The starting design is a 63-residue minibinder that lays two helices against a helical face of its target, a HEAT repeat domain-containing protein from a marine sediment metagenome.

Target: MAENKDVEGLIGVLIHNKNKHIVKRAIFALGEIKDKKAVEPLIEVGLKSGLITIRSAAIRALGDIGSNEAVKPLTMLMNDEKEKLNVREEISEVLGKIASEEVVTSLIAALG

Starting design: MSEEDKRIIKLLLKIIKEYEQEIKNLKKKLKKKSKKSDKITIKAEIIRSEKNIKNLEKVIKVL

Backbone model:
């Protein structure tokens, strides 16, 4: 119960708050909670932020959550971020993490 | 395979080729450097780019 309100409140901070430090902390918390409800807001608001520090935080949070839903948006962002090599490297690492977890999940399903 | 998946794979392959070209350029740069610290830096950049390629190849395998 409190955990659901925490996620909803943190998503509200991500969407509405203008203080980049508070928004960044909310993004980190969403990544720690790993609730898939945060995936769409992180993609639509976090990844599309004009601030590189917010985009980087969102990239990492999506990797922590591990949802396949992030693969296509992250790939498209990586193509757009050509000139920002550290962002491309973060995305490459995160995509590799998500892909590795997908292989494990598929193997477990095949064994079940 | 969906058309969107095919488009994403094509983008990933394009980015992989960009990393491969970067590695090629770094290897040329490495041959021209005499300073040990410059060589260490260039070698580290090559390793990072090779790791990035490997990560993107994993993504292609699961699409």
């Amino acid at each position: 119960m409190a955990e659901n309100k925490d996620v909803e409140g943190l998503i509200g901070v991500l969407i509405h708050n203008k203080n980049k430090h508070i928004v960044k902390r909310a993004i980190f918390a969403l990544g720690e909670i790993k609730d898939k409800k945060a995936v769409e807001p992180l993609i639509e608001v976090g990844l599309k932020s004009g601030l590189i520090t917010i985009r980087s935080a969102a990239i990492r949070a999506l990797g922590d959550i591990g949802s396949n839903e992030a693969v296509k948006p992250l790939t498209m962002l990586m193509n757009d971020e050509k000139e920002k090599l550290n962002v491309r490297e973060e995305i490459s690492e995160v995509l590799g993490k998500i892909a590795s977890e997908e292989v494990v999940t598929s193997l477990i399903a095949a064994l079940g | 395979m969906s058309e969107e998946d095919k488009r994403i794979i094509k983008l990933l392959l394009k980015i992989i080729k960009e990393y491969e070209q970067e590695i090629k350029n770094l290897k040329k740069k490495l041959k021209k450097k005499s300073k040990k610290s410059d060589k260490i830096t260039i070698k580290a950049e090559i390793i990072r780019s090779e790791k990035n390629i490997k990560n993107l190849e994993k993504v292609i395998k699961v699409l």

On the binder's first helix, Ile8, Leu11 and Leu12 gather around target Thr75, and Ile15 rests on target Met78, Asn79 and Arg88. On the second, Leu56, Val59 and Val62 cover a greasy stretch formed by target Met78, Leu95 and Ala99. Salt bridges join binder Glu4, Glu18 and Arg48 to target Lys72, Arg88 and Glu89, respectively. Throughout, residues numbered above 63 are the target's, and the others are the binder's.

Every structure here is predicted, and every verdict on binding is computed from those structures rather than measured. Each mutant is made from, and compared with, the working design, meaning the best so far.

The first mutant, Glu4Arg with Asn55Ser, is a far poorer predicted binder. It has no reliable pose, so any explanation must come from the old contacts. Arginine would put a positive charge beside target Lys72, the former partner of Glu4, while serine has less reach than the asparagine that lay against Ser92 and Gly96.

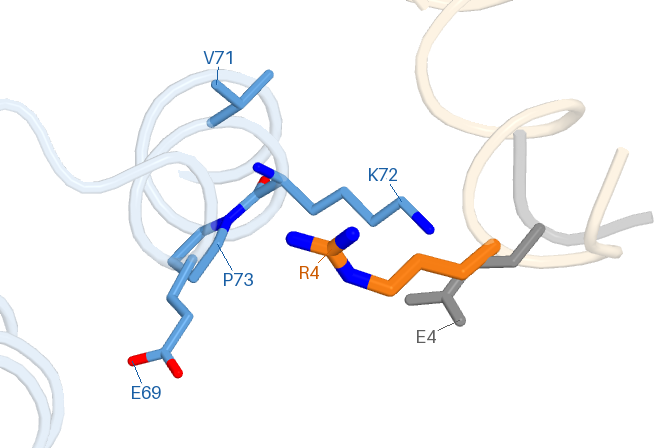
Glu4Arg near target Lys72, with the mutant overlaid on the earlier pose; in close-ups, old side chains are gray, new ones orange and target residues blue. The close-ups each come from a single predicted structure, whose polar contacts are dashed; the text goes by what most predictions agree on, which may be fewer bonds.

Asp5Asn and Arg48Gln together give a poorer predicted binder. Asp5 only grazed target Lys72, and asparagine makes no lasting contact. Gln48 still leans on Glu89 but, being neutral, cannot form the salt bridge. Tyr19 also loses its hydrogen bond to Ser92, and new links from Lys51 to Glu93 and Asn52 to Ser92 apparently do not compensate.

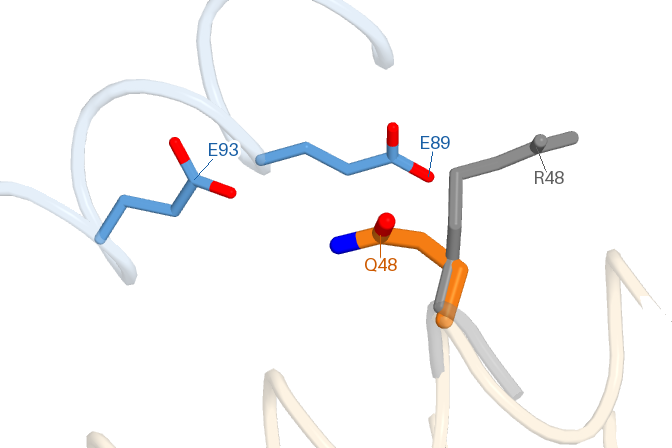
Arg48Gln with target Glu89 and Glu93.

With Leu56Ala and Val62Leu, the design is again a poorer predicted binder. Leu62 keeps target Ala99 and extends to Glu102, but Ala56 falls short of Met78 and Ser92, which leucine covered. Nearby polar contacts rearrange too, though the gap beside Met78 seems the likelier cost.

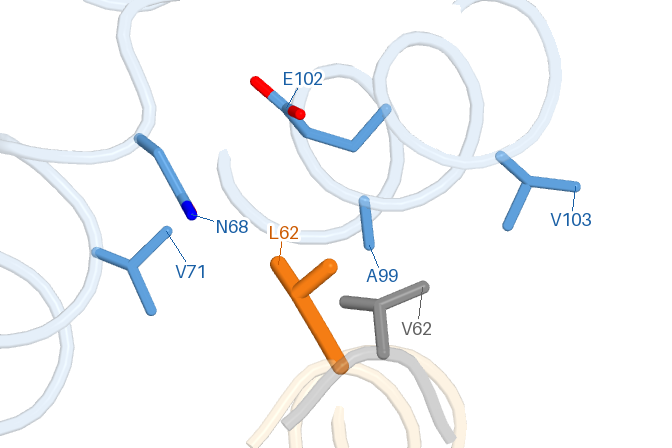
Val62Leu with target Ala99, Glu102 and Val103.

Pairing Glu4Asp with Glu18Asp makes a much poorer predicted binder, and the complex can no longer be placed with confidence. Both mutations keep the negative charge but shorten the side chain by a carbon. The salt bridges to target Lys72 and Arg88 may depend on reach as well as charge.

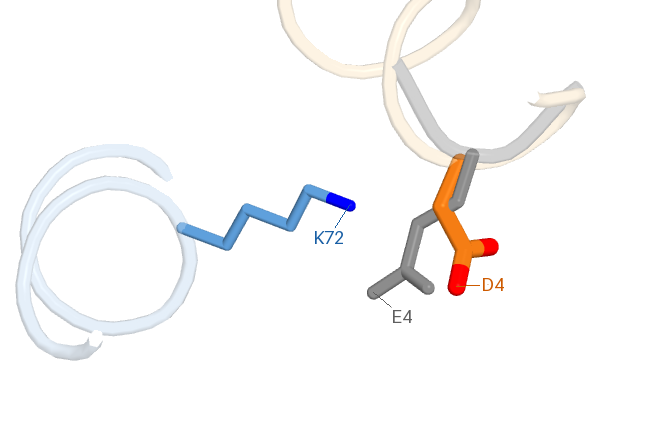
Glu4Asp with target Lys72.

The Ile8Phe, Arg48Val mutant is a far poorer predicted binder, also without a dependable pose. A rigid ring may fit badly where Ile8 nestled against target Lys72 and Thr75, and valine has no charge to offer Glu89. Either could be responsible.

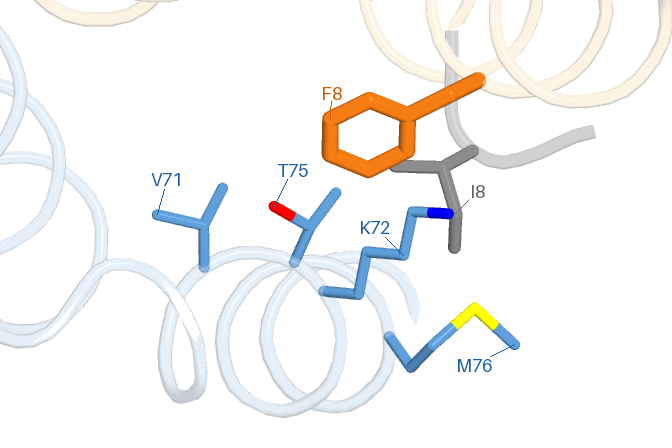
Ile8Phe with target Val71, Lys72, Thr75 and Met76.

Leu12Val plus Leu63Glu yields a much poorer predicted binder whose placement is uncertain. Leu12 sat against target Thr75, which the shorter valine may struggle to reach. Leu63, at the binder's tip, had no regular contact with the target, so any effect of its new charge is hard to trace.

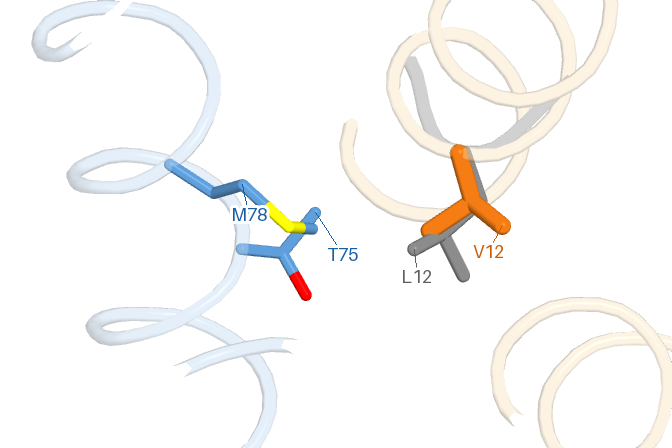
Leu12Val near target Thr75 and Met78, with the mutant overlaid on the earlier pose.

Next come Arg7Gln and Glu18Asp, and the result is a poorer predicted binder with no trustworthy pose. Arg7 merely brushed target Met76, whereas Glu18 held a salt bridge to Arg88. That casts more suspicion on the shortened acid, without isolating it.

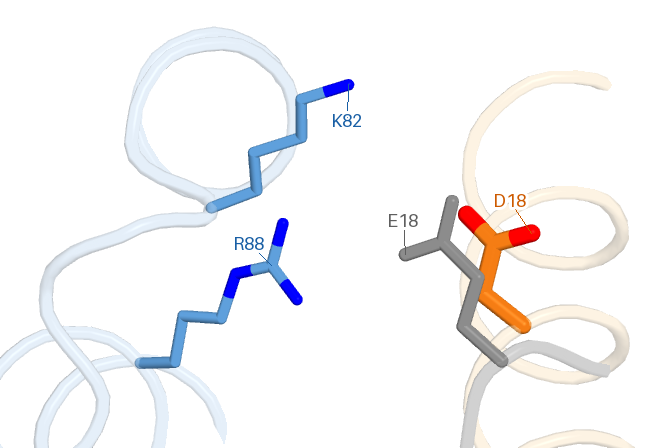
Glu18Asp with target Lys82 and Arg88.

Combining Glu18Asp with Val59Arg produces a far poorer predicted binder, and the docking remains unresolved. Besides shortening the partner of target Arg88, this puts a long, charged side chain where valine met Leu95. Burying a charge against a nonpolar surface is usually costly.

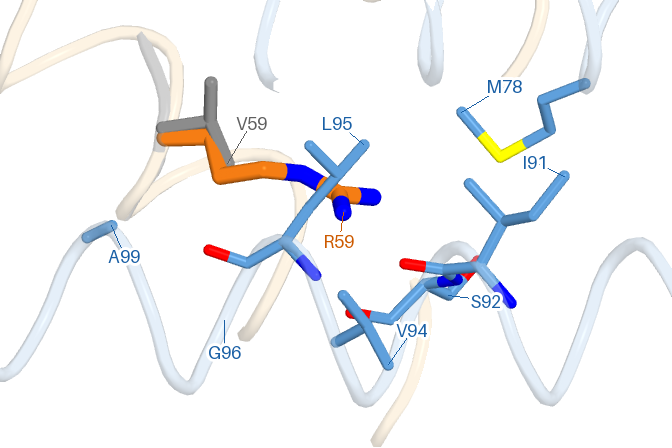
Val59Arg near target Leu95, Gly96 and Ala99, with the mutant overlaid on the earlier pose.

Ile15Ser and Val59Trp leave the design a much poorer predicted binder, lacking a settled pose. Small, polar serine gives up the bulk that Ile15 spread over target Met78, Asn79 and Arg88. Tryptophan matches the nonpolar character of Leu95 but may be too large for valine's place.

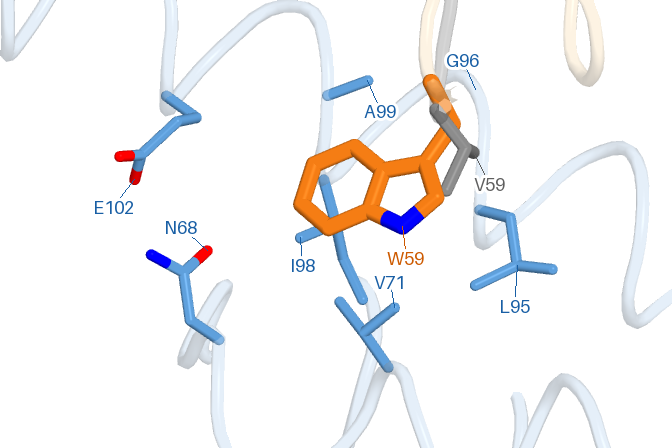
Val59Trp with target Val71, Leu95 and Ala99.

A far poorer predicted binder also comes from Leu12Phe with Tyr19Trp. No reliable pose emerges, but both side chains grow: phenylalanine may crowd target Thr75, and tryptophan lacks the hydroxyl that Tyr19 offered Ser92. Mutants with a smaller and a larger residue at position 12 have now both fared badly, hinting at a close fit for leucine.

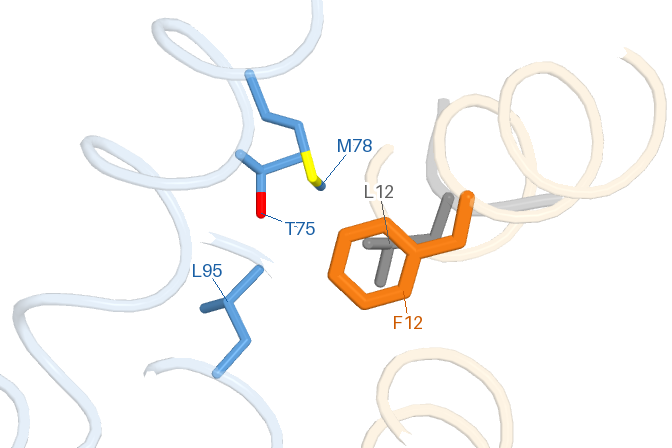
Leu12Phe with target Thr75, Met78 and Leu95.

The mutant carrying Leu11Tyr and Asn55Gln is a much poorer predicted binder, again with no clear seat on the target. Tyrosine brings a broad ring to leucine's spot on Thr75, and glutamine lengthens a side chain that already reached Ser92 and Gly96. Crowding at either site is plausible.

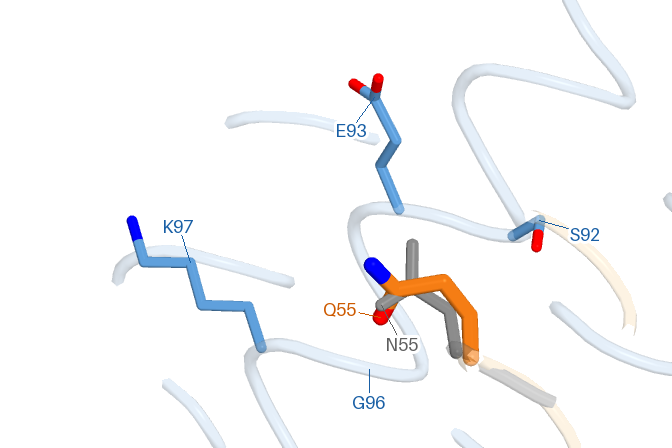
Asn55Gln with target Ser92, Glu93 and Gly96.

Tyr19Phe with Asn52Ala is a far better predicted binder and becomes the working design. Without its hydroxyl, the ring at 19 gives up the hydrogen bond to target Ser92 and lies against Arg88 and Glu89. Ala52 only skims Ser92, where asparagine pressed on both Ser92 and Glu89, and Arg48 now packs against Glu89 as well as pairing with it. Removing two polar groups may let the surfaces close with less cost in displaced water, though the credit cannot be divided.

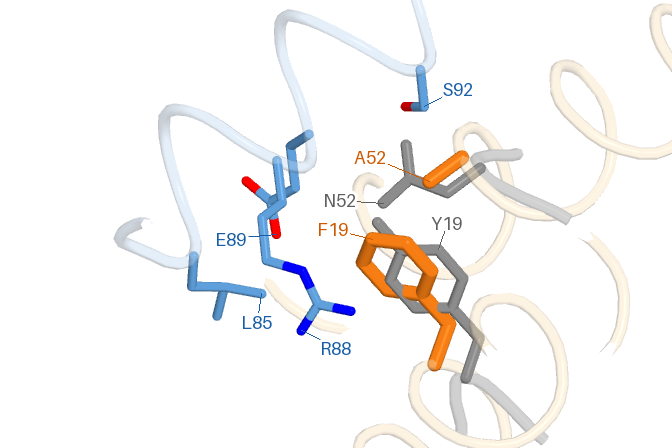
Tyr19Phe and Asn52Ala with target Leu85, Arg88, Glu89 and Ser92.

Ala52Gly and Val59Ala turn this new design into a poorer predicted binder. Gly52 still skims target Ser92, but Ala59 only brushes Leu95 and Ala99, where valine sat firmly on Leu95. Ser49 gains a hydrogen bond to Glu89, while Lys58 loses one to Ser100. Thinner packing and glycine's tendency to loosen helices could both contribute.

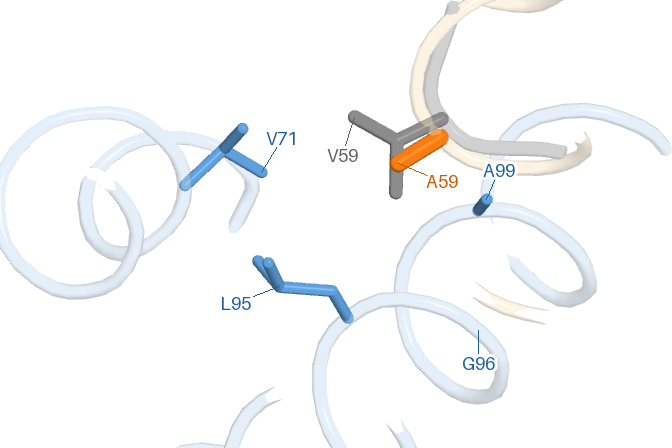
Val59Ala with target Val71, Leu95, Gly96 and Ala99.

Leu11Ile and Ser49Leu make a better predicted binder, and both are carried forward. In the working design Leu11 had only light contact with target Thr75 and Asn79; isoleucine settles against both and adds Met76. Leu49 rests on Glu89, which serine hardly reached. The fuller packing seems to outweigh the drawbacks: Phe19 and Arg48 stop packing on Glu89, and binder Glu45 now sits near that like charge.

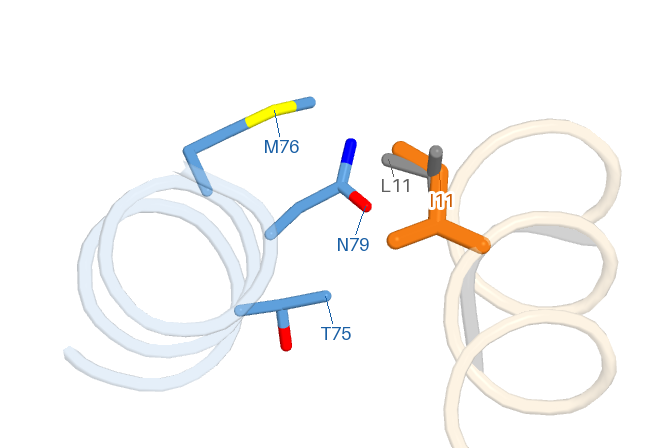
Leu11Ile with target Thr75, Met76 and Asn79.

With Glu4Tyr and Glu45Arg, the result is a far poorer predicted binder. Tyr4 stays against target Lys72 but cannot form a salt bridge. Arg45 removes the like-charge pairing with Glu89, yet only grazes Leu85 and makes no bridge of its own. Leaving Lys72 without an acidic partner may be the main cost.

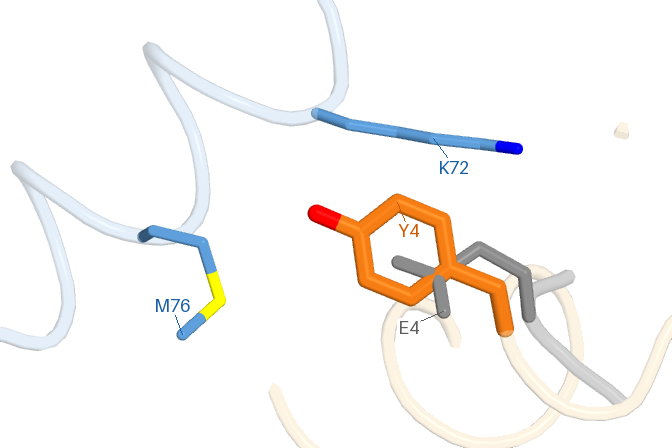
Glu4Tyr with target Lys72 and Met76.

The Ile8Leu, Leu49Phe mutant is a much poorer predicted binder. Leu8 meets target Lys72 and Thr75 just as isoleucine did. Phe49 keeps Glu89 and reaches Leu85, while Phe19 loses its contact with Leu85, so the rings may compete for space. These modest shifts do not fully explain so large a drop.

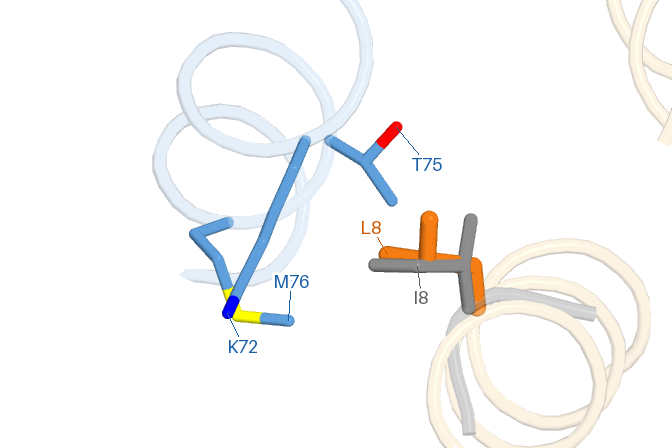
Ile8Leu with target Lys72, Thr75 and Met76.

Arg48Val together with Ala52Val gives a far poorer predicted binder. Val48 touches target Glu89 without the salt bridge, and Val52 presses on Glu89 and Ser92. Meanwhile Phe19 comes away from Leu85, and Leu49 from Glu89. Added bulk at 52 may prop the surfaces apart, compounding the loss of charge pairing.

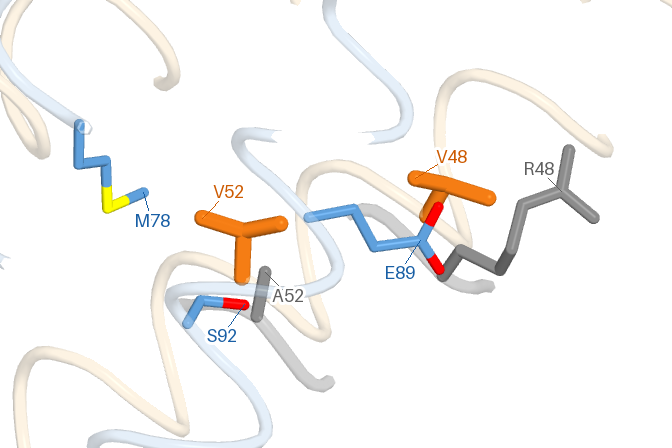
Ala52Val and Arg48Val with target Met78, Glu89 and Ser92.

Arg7Glu plus Lys58Phe is a better predicted binder and takes over as the working design. Where Arg7 brushed target Met76, Glu7 forms a salt bridge with Lys72, replacing the one from Glu4. Phe58 lies on Ala99 and Ser100 as lysine did, without the hydrogen bond; a flat ring probably suits these small side chains. Leu49 also gains Leu85 and Val62 gains Val103, although Ile8 slips off Thr75.

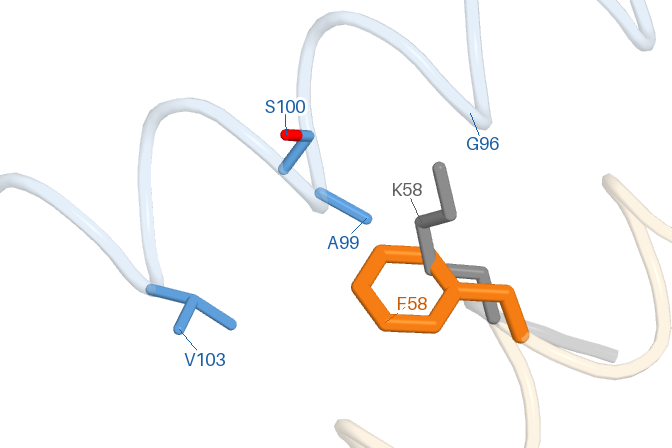
Lys58Phe with target Gly96, Ala99, Ser100 and Val103.

Leu56Asp and Phe58Asn give a poorer predicted binder. Asp56 hydrogen-bonds to target Ser92 but abandons Met78, and Asn58 scarcely reaches Ala99. Asn55 picks up Glu93, while Ile15 loses Asn79 and Leu49 loses Leu85. The new hydrogen bond appears to be a poor exchange for nonpolar cover.

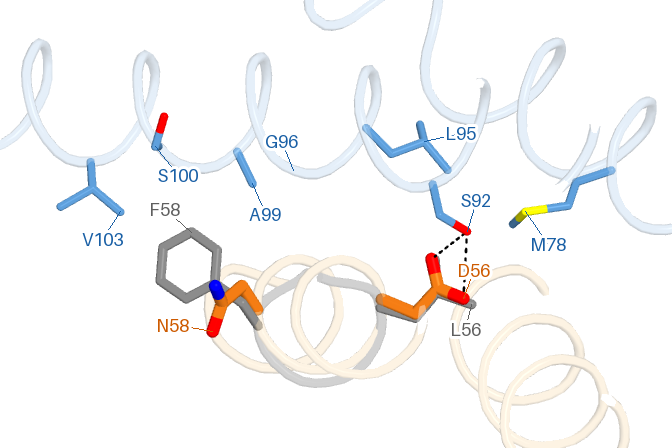
Leu56Asp and Phe58Asn with target Met78, Ser92, Ala99 and Ser100.

The best design overall therefore carries Arg7Glu, Leu11Ile, Tyr19Phe, Ser49Leu, Asn52Ala and Lys58Phe. It is a far better predicted binder than the start, with a confidently modelled interface.

Final design: MSEEDKEIIKILLKIIKEFEQEIKNLKKKLKKKSKKSDKITIKAEIIRLEKAIKNLEFVIKVL

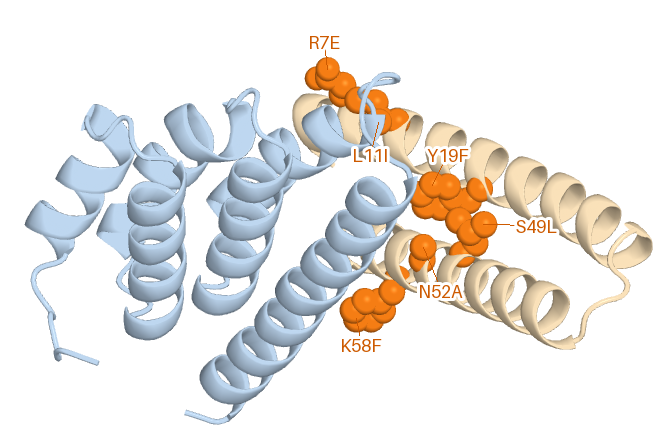
The final complex, with the target pale blue, the binder pale orange and side chains that differ from the start as orange spheres.

Since mutations came in pairs, the lessons about single positions are inferences. The predictions favor a core of medium-sized nonpolar side chains: Ile8 against target Lys72, Ile11 and Leu12 around Thr75, Ile15 and Leu56 on Met78, Val59 on Leu95, and Val62 on Ala99 and Val103. They also favor Phe19 and Leu49 over Leu85, Phe58 across Ala99 and Ser100, a small alanine at 52 near Ser92, and asparagine at 55 beside Gly96.

Around that core, the predictions favor opposite charges with enough reach: a glutamate at 4 or 7 for target Lys72, Glu18 for Arg88 and Arg48 for Glu89. They argue against shortening those side chains or leaving those target charges unpaired, against large rings at 8, 11, 12, 49 or 59, and against shrinking the core residues or making them polar or charged.